Client: My target is a DUF1284 domain-containing protein from Rhizobium: MVPVRLRGHHFLCVLTYRGYGYTEPFVENMTRLVGEIEAGRPVILCKGPDDICGGFTQHCRTVSDHDCGQPHTREMDQTAVEAINALVPVQSGEPFVMDAAMIAALRSGFADNSIRKACLRCSWSDFCTQIAREEYADVKLFET

My starting nanobody is: EVQLVESGGGLVQAGGSLRLSCVASGIPPDDPLMAWYRQPPGNERDWVATIPYGGTLYADSVKGRFTVSRDNAKNTLYLQMNSLEPEDTATYYCWDNLYDIWGQGTLVTVSS

Computed backbone of the complex, before any changes:
């Protein structure tokens, strides 16, 4: 099966995903992708827009500073990859499965802020911090 | 023109309640990612709640006391504030993520 393409900072976004998002089509797409990741579909690091970005409506792309092609978004990706590289094999260039143990390790680093330098540029940062403070209640990826 | 206008602020005694409104114009009602923030006097803006598609999430300091609701027919976001404390004194702002636009704010003063 073709791997799910994830850009760097989206490896962090999946950790706190609770079914909330920009629009209904975005949520439908992300929920499907997260469910496939949980079921064992491999992921592969990509640069620039990824499969989660494919859920944005045309309207959101034309009025949002969160355009997936923007240079600061690429900087967020690089910062995120550097932060998580010791925990997941994102820099190998090969597809890999994100299993429950790997997600738990990432969530631990997310909760103590050790891997969240990229989140300083994210408009969702306060939201994601609160989900981690709630110990990831009701998340869609490996719900506890 | 995309615009957010807050209202409903005022002076209230500790333990009281207040309901803030944020009227949105030029923003589609089916693109709902909004938030409430507040700025205490002399301090930075603090996050209060975020209202994406799918649900609402609150900061710990207001959870259980504040409730956000939305009336899509009026394109209006509400913040119901109960059990107010002097620490809730701030200018309250609504924010739209998609347009990255803020209202002018409404002042809430909670006296002891």
């Amino acid at each position: 099966m073709v791997p799910v393409r994830l850009r760097g900072h989206h490896f962090l976004c999946v950790l706190t995903y609770r079914g909330y998002g920009y629009t209904e089509p975005f949520v439908e797409n992300m929920t499907r992708l997260v469910g496939e990741i949980e079921a064992g579909r491999p992921v592969i690091l990509c640069k620039g827009p990824d499969d989660i970005c494919g859920g944005f409506t045309q309207h959101c792309r034309t009025v949002s500073d969160h355009d997936c092609g923007q240079p600061h978004t690429r900087e967020m990706d690089q910062t995120a990859v550097e932060a998580i590289n010791a925990l997941v094999p994102v820099q190998s260039g090969e597809p890999f499965v994100m299993d429950a143990a790997m997600i738990a390790a990432l969530r631990s680093g997310f909760a103590d802020n050790s891997i969240r330098k990229a989140c300083l540029r994210c408009s969702w940062s306060d939201f994601c911090t609160q989900i981690a403070r709630e110990e990831y209640a009701d998340v869609k990826l490996f719900e506890t | 023109e995309v615009q957010l206008v807050e209202s409903g602020g005022g002076l209230v005694q500790a333990g009281g309640s207040l309901r803030l409104s944020c009227v949105a114009s030029g923003i589609p009602p089916d693109d709902p990612l909004m938030a409430w923030y507040r700025q205490p006097p002399g301090n930075e803006r603090d996050w209060v709640a975020t209202i994406p598609y799918g649900g609402t999430l609150y900061a710990d300091s207001v959870k259980g006391r504040f409730t956000v609701s939305r009336d899509n027919a009026k394109n209006t976001l509400y913040l119901q504030m109960n059990s107010l404390e002097p620490e809730d004194t701030a200018t309250y702002y609504c924010w739209d993520n998609l347009y990255d636009i803020w209202g002018q704010g409404t002042l809430v003063t909670v006296s002891s």

Where does it sit?

Consultant: Every structure and outcome here is computed rather than measured. Numbering runs sequentially along each chain, without an antibody scheme. The binder's CDR2 meets the target's Tyr20 to Val27 stretch and hydrophobic Trp124, Phe127 and Ile131, while CDR1 touches Tyr22 and Trp124. CDR3 reaches target Ser123 and the region around His59, and the framework makes polar contacts with target Asp126, Gln130 and Glu134.

Client: With that design as the reference, what does lysine in place of Asp100 do?

Consultant: Predicted affinity increases greatly. This CDR3 aspartate has no stable contact, whereas lysine forms a salt bridge with target Asp65 and a hydrogen bond to Ser123. A long, positive side chain probably suits that acidic neighbor better. This variant becomes the reference.

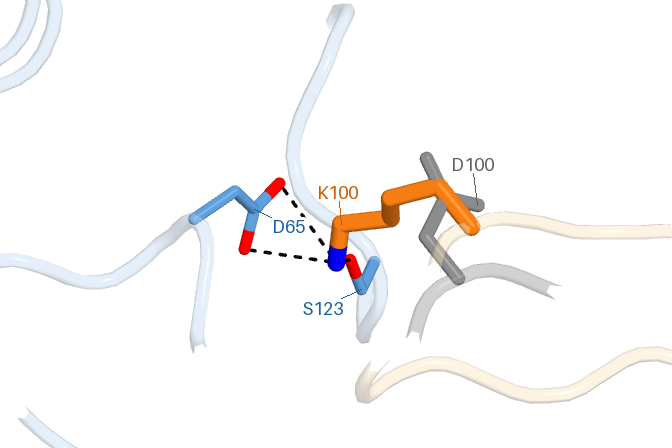
Lysine in place of Asp100, with the old side chain gray, the new one orange, and target Asp65 and Ser123 blue. Each close-up shows one of several predicted models, with close polar atoms joined by dashes; the text goes by what most predictions agree on, which may be fewer bonds.

Client: What about threonine in place of Pro28, valine in place of Pro52 and glycine in place of Asn97?

Consultant: The modelled interaction gets much stronger. Position 28 still only grazes target His59. Val52 keeps target Tyr20 and Trp124 but loses Phe127, and Gly97 bonds to target Ser123 through its backbone. Binder Lys100 gains a hydrogen bond to the backbone of target Arg121. No replacement can be credited alone, and all three enter the reference.

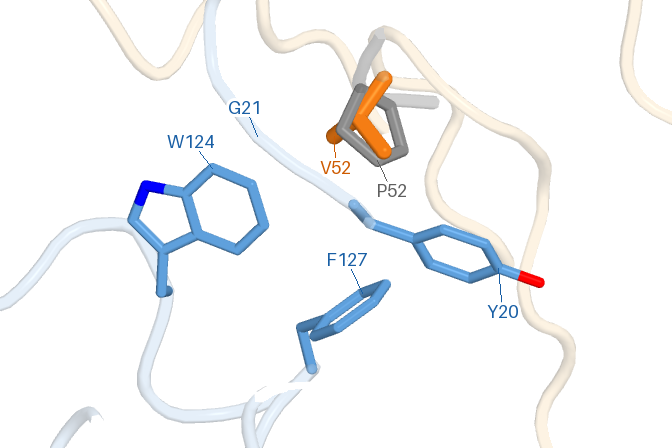
Valine in place of Pro52, with target Tyr20, Trp124 and Phe127.

Client: And arginine in place of Pro32, isoleucine in place of Tyr53 and glutamine in place of Tyr99?

Consultant: That variant underperforms badly in silico. Arg32 scarcely reaches target Tyr22, which proline rests against. Ile53 loses target Glu24 and Val27, and Gln99 loses the hydrogen bond to target His59. The tyrosines may supply a reach and shape that their replacements lack.

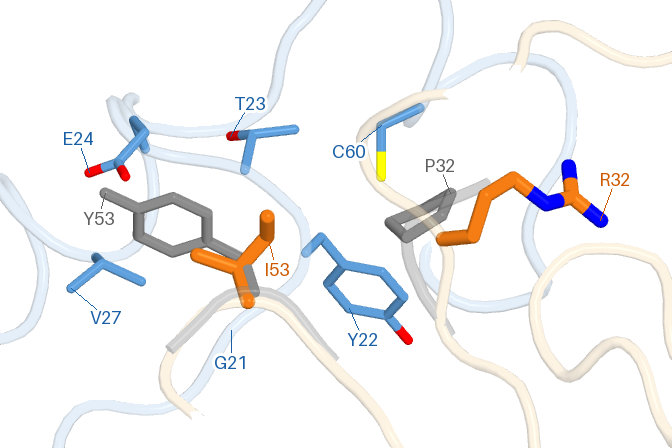
Isoleucine in place of Tyr53 and arginine in place of Pro32, with target Tyr22, Glu24 and Val27.

Client: Phenylalanine in place of Tyr53, alanine in place of Gly54 and proline in place of Ala59?

Consultant: Predicted affinity decreases. Phe53 retains tyrosine's contacts, and the other two CDR2 positions stay at the fringe of the interface, so the contacts do not explain the decline.

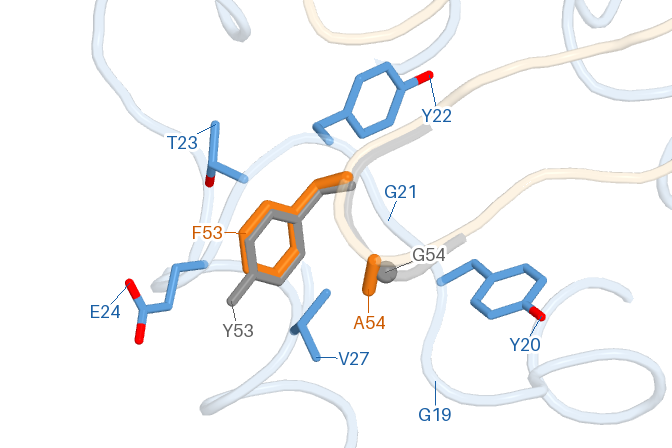
Phenylalanine in place of Tyr53 and alanine in place of Gly54, with target Gly19 to Glu24.

Client: How about valine in place of Leu33, aspartate in place of Tyr53 and isoleucine in place of Leu57?

Consultant: The calculation strongly disfavors them and cannot place the binder reliably. In the reference, Leu33 touches target Ser123 and Trp124, Tyr53 lies against target Glu24 and Val27, and Leu57 covers target Phe127 and Ile131. Aspartate might be repelled by Glu24, but that is conjecture.

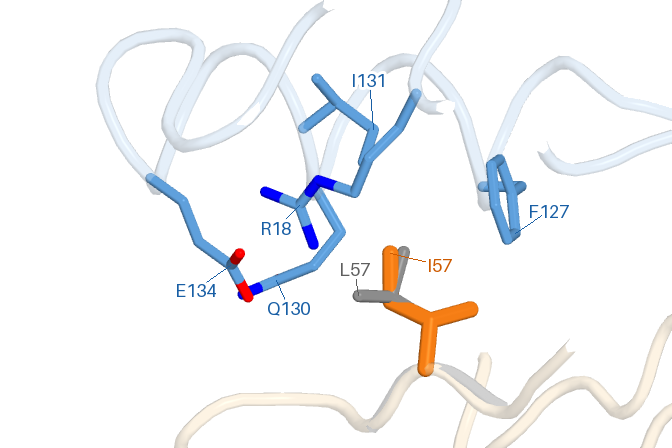
Isoleucine in place of Leu57, laid onto the reference pose, with target Phe127, Gln130 and Ile131.

Client: What does tyrosine in place of Leu33 do?

Consultant: It is predicted to impair binding. The CDR1 tyrosine keeps target Trp124, adds Tyr22 and hydrogen-bonds to the backbone of Ser123, but binder Lys100 loses its bond to target Arg121. Fitting the ring into this version of the loop may disturb CDR3.

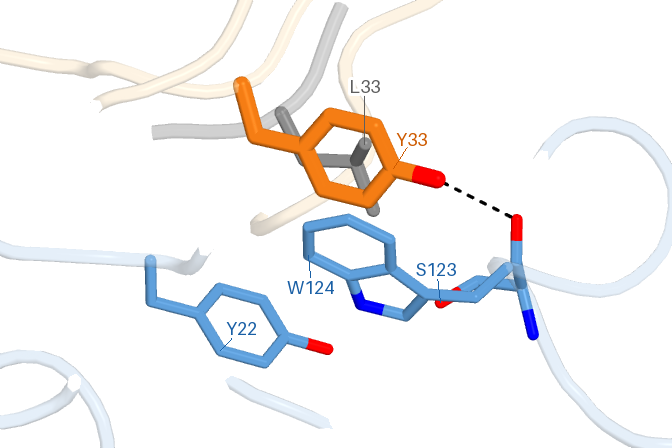
Tyrosine in place of Leu33, with target Tyr22, Ser123 and Trp124.

Client: And tryptophan in place of Leu33?

Consultant: The modelled interaction gets much weaker. Tryptophan adds target Tyr22 to leucine's contacts, yet binder Gly97 and Lys100 lose their hydrogen bonds to target Ser123 and Arg121, and binder Tyr37 no longer leans on target Asp126. The bulkier ring seems to displace its neighbors.

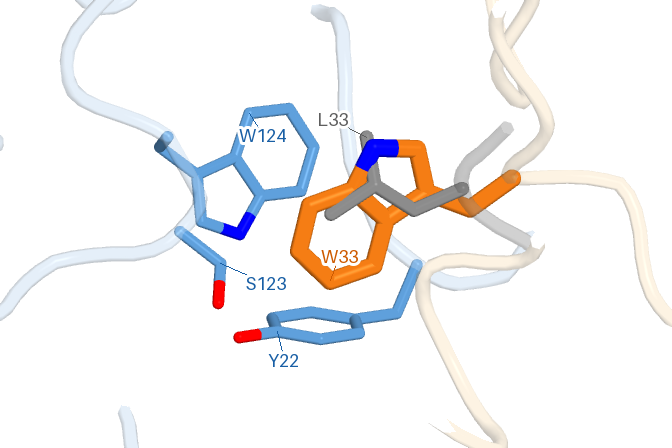
Tryptophan in place of Leu33, with target Tyr22, Ser123 and Trp124.

Client: What about glycine in place of Pro32, tyrosine in place of Leu33 and leucine in place of Met34?

Consultant: This variant outperforms the reference in silico. Where proline rests against target Tyr22, Gly32 makes a backbone-to-backbone hydrogen bond. Tyr33 contacts target Tyr22, Trp124 and Phe127, while position 34 still has no stable partner. Since tyrosine alone is disfavored, its surroundings matter, perhaps because flexible glycine lets the ring settle. All three replacements carry forward.

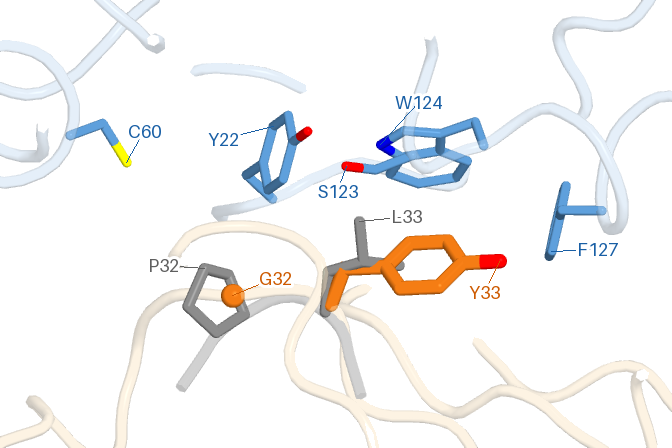
Tyrosine in place of Leu33 and glycine in place of Pro32, with target Tyr22, Trp124 and Phe127.

Client: Threonine in place of Asp31, tyrosine in place of Thr50 and tryptophan in place of Tyr58?

Consultant: Predicted affinity decreases sharply. Thr31 only skims target Thr23 and His59, which aspartate sits against, and position 58 remains peripheral. Tyr50 spreads from target Phe127 onto Asp126, while binder Tyr33 loses Phe127 and binder Tyr37 loses Asp126. The new ring may compete for occupied surface.

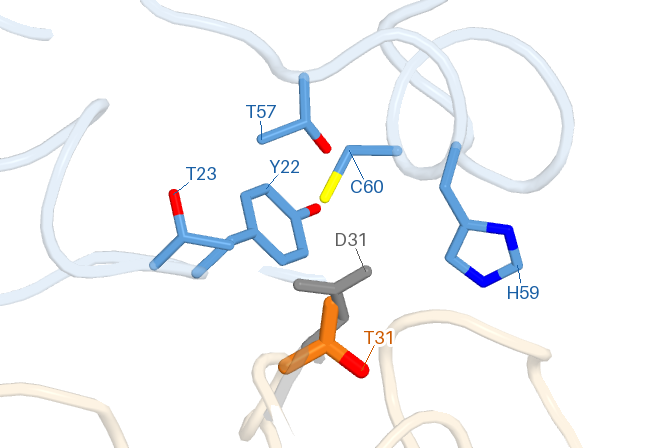
Threonine in place of Asp31, with target Tyr22, Thr23 and His59.

Client: How do tyrosine in place of Gly32, leucine in place of Tyr33 and aspartate in place of Gly97 fare?

Consultant: They are heavily disfavored by the calculation. Tyr32 loses the backbone bond to target Tyr22, and Leu33 misses target Phe127. Asp97 hydrogen-bonds to target Tyr22, Ser123 and Trp124, but binder Trp95 comes away from Ser123 and binder Leu98 from Tyr22. The added bonds apparently cannot repay those losses.

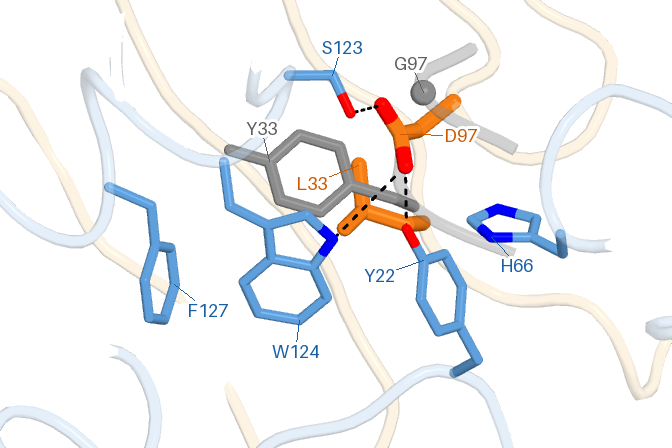
Aspartate in place of Gly97 and leucine in place of Tyr33, with target Tyr22, Ser123 and Trp124.

Client: Isoleucine in place of Tyr33, phenylalanine in place of Leu57 and threonine in place of Trp95?

Consultant: These are predicted to impair binding severely, and no dependable bound arrangement emerges. They remove the rings that meet the target's aromatic patch and Ser123, and add bulk beside its Phe127 and Ile131. Any of that could contribute.

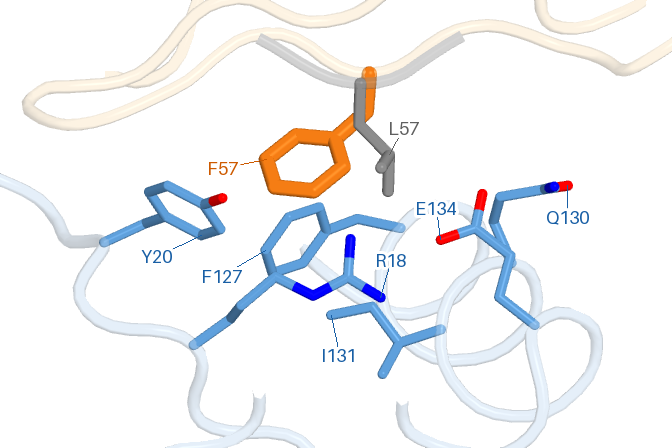
Phenylalanine in place of Leu57, with target Phe127, Gln130 and Ile131.

Client: What of glutamine in place of Gly32, tyrosine in place of Leu98 and methionine in place of Lys100?

Consultant: The modelled interaction gets far weaker. Gln32 keeps the backbone bond, but Tyr98 gives up leucine's fit against target Cys60, Val63 and His66 while gaining a hydrogen bond to Ser64. Met100 touches target His66 and Ser123, yet its side chain cannot donate lysine's bond to Arg121. Binder Tyr99 also loses its bond to target His59, suggesting that CDR3 fits less well.

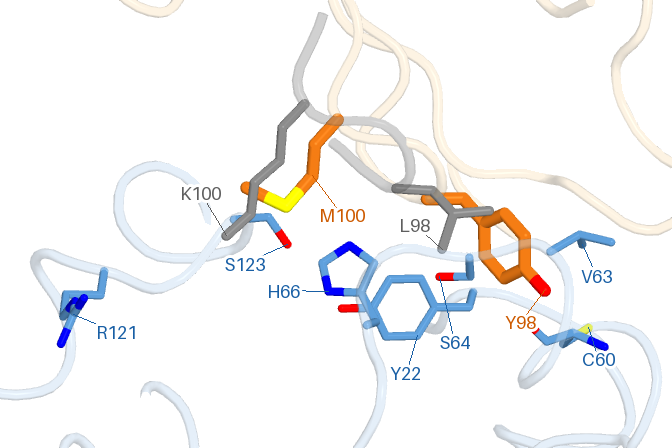
Tyrosine in place of Leu98 and methionine in place of Lys100, with target Val63, His66 and Arg121.

Client: Isoleucine in place of Thr50, serine in place of Tyr53 and proline in place of Tyr99?

Consultant: The variant greatly underperforms in silico, with its position on the target uncertain. It alters the contact with target Phe127 and removes the tyrosines serving target Val27 and His59. Proline might also distort CDR3.

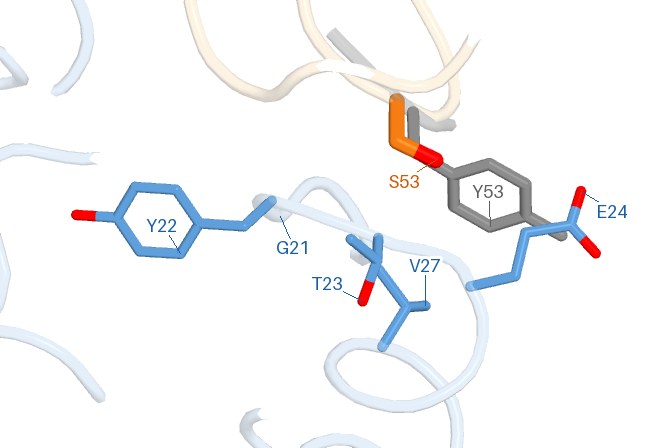
Serine in place of Tyr53, with target Gly21 to Glu24 and Val27.

Client: And leucine in place of Tyr33, methionine in place of Leu34 and aspartate in place of Gly97?

Consultant: There is a large decrease in predicted affinity. Leu33 retains only target Trp124, and Met34 has no stable contact. Asp97 again gains hydrogen bonds while binder Trp95 and Leu98 lose target Ser123 and Tyr22. Burying a charge there may be costly, although both aspartate variants also lack Tyr33.

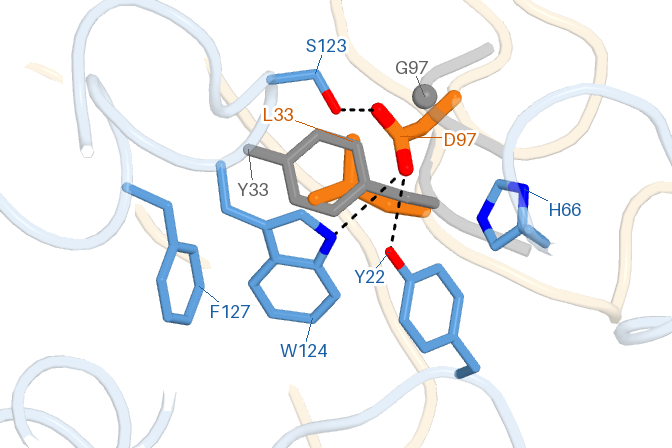
Aspartate in place of Gly97 and leucine in place of Tyr33, with target Tyr22, Ser123 and Trp124.

Client: Glycine in place of Asp31, lysine in place of Val52 and aspartate in place of Tyr99?

Consultant: The calculation disfavors this by a wide margin. Gly31 and Asp99 both lose target His59 and hardly reach Thr23 and Val63, respectively. Lys52 adds target Gly21 and Phe127, but binder Tyr33 loses Phe127. A charged group may be poorly accommodated in that hydrophobic patch.

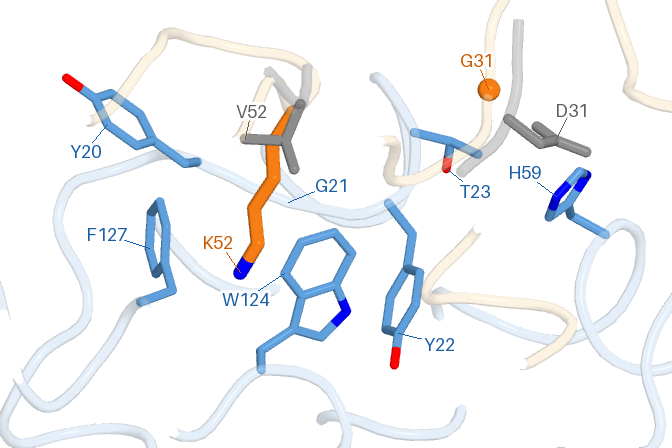
Lysine in place of Val52 and glycine in place of Asp31, with target Tyr20, His59 and Phe127.

Client: How about tyrosine in place of Gly32, phenylalanine in place of Val52 and leucine in place of Tyr58?

Consultant: Together they are predicted to impair binding greatly. Tyr32 keeps the backbone bond and Leu58 stays peripheral. Phe52 extends to target Gly21 and Phe127, while binder Tyr33 and Thr50 lose Phe127, which suggests crowding. Binder Asp31 and Tyr33 gain hydrogen bonds, but Gly97 loses its bond to target Ser123.

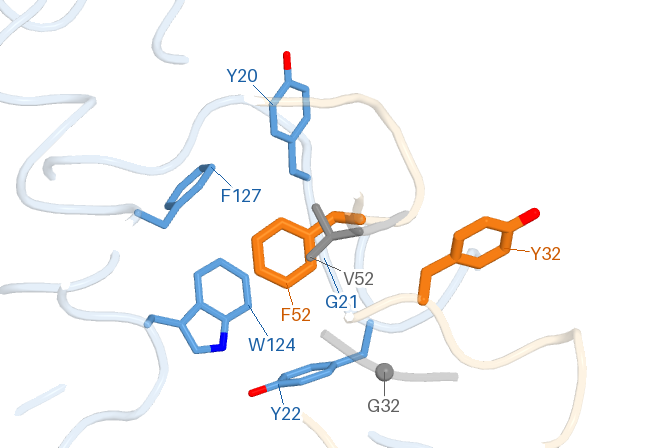
Phenylalanine in place of Val52 and tyrosine in place of Gly32, with target Tyr20, Tyr22 and Phe127.

Client: Leucine in place of Gly32, alanine in place of Tyr53 and valine in place of Leu57?

Consultant: The modelled interaction gets much weaker. Leu32 picks up target Glu24, but Ala53 loses target Glu24 and Val27, and Val57 trades target Ile131 for Tyr20. Binder Tyr33 loses target Phe127, and the Gly97 backbone switches from target Ser123 to His66. The shorter CDR2 side chains probably leave hydrophobic surface uncovered.

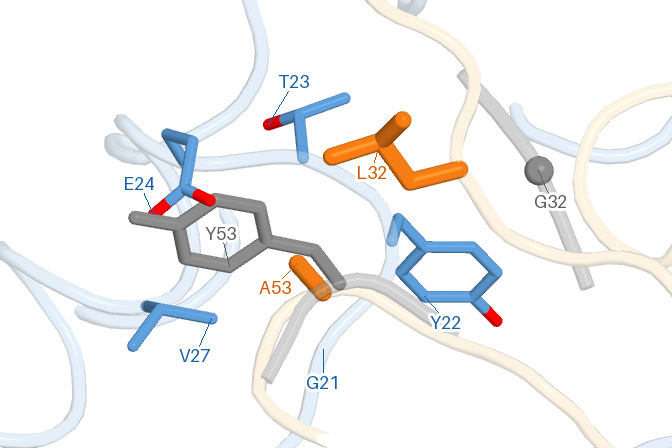
Alanine in place of Tyr53 and leucine in place of Gly32, with target Tyr22, Glu24 and Val27.

Client: Which design comes out best?

Consultant: The one carrying Thr28, Gly32, Tyr33, Leu34, Val52, Gly97 and Lys100. It far outperforms the start in silico, with a confidently predicted interface: EVQLVESGGGLVQAGGSLRLSCVASGITPDDGYLAWYRQPPGNERDWVATIVYGGTLYADSVKGRFTVSRDNAKNTLYLQMNSLEPEDTATYYCWDGLYKIWGQGTLVTVSS

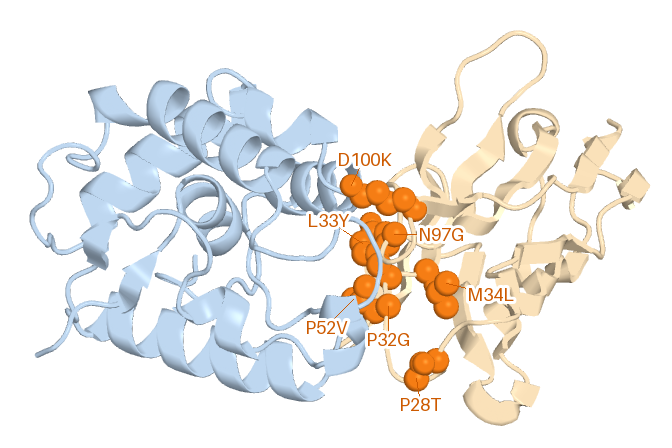
The final complex, with the target pale blue, the binder pale orange and side chains that differ from the start as orange spheres.

Client: What does this target want from a binder?

Consultant: The predictions favor covering the target's Tyr20, Tyr22, Trp124 and Phe127 without crowding. On the binder, that means Tyr33 accompanied by Gly32 and Leu34, with compact side chains at 50 and 52. They also favor keeping Tyr53 to reach target Glu24 and Val27, and Leu57 to reach target Ile131.

In CDR3 they favor glycine at 97 beside target Ser123, leucine at 98 against target Val63, and tyrosine at 99 bonding to target His59. Lysine at 100 is the only predicted gain traced to a single replacement, though its final partner is the backbone of target Arg121 rather than Asp65. Framework Tyr37, Asp60 and Lys63 retain their polar links to target Asp126, Gln130 and Glu134.

The calculations disfavor variants with large side chains at binder positions 50 or 52, small ones at 53, or aspartate at 97, although these always come with other replacements. Above all, they argue against buying a new contact at the expense of neighboring ones.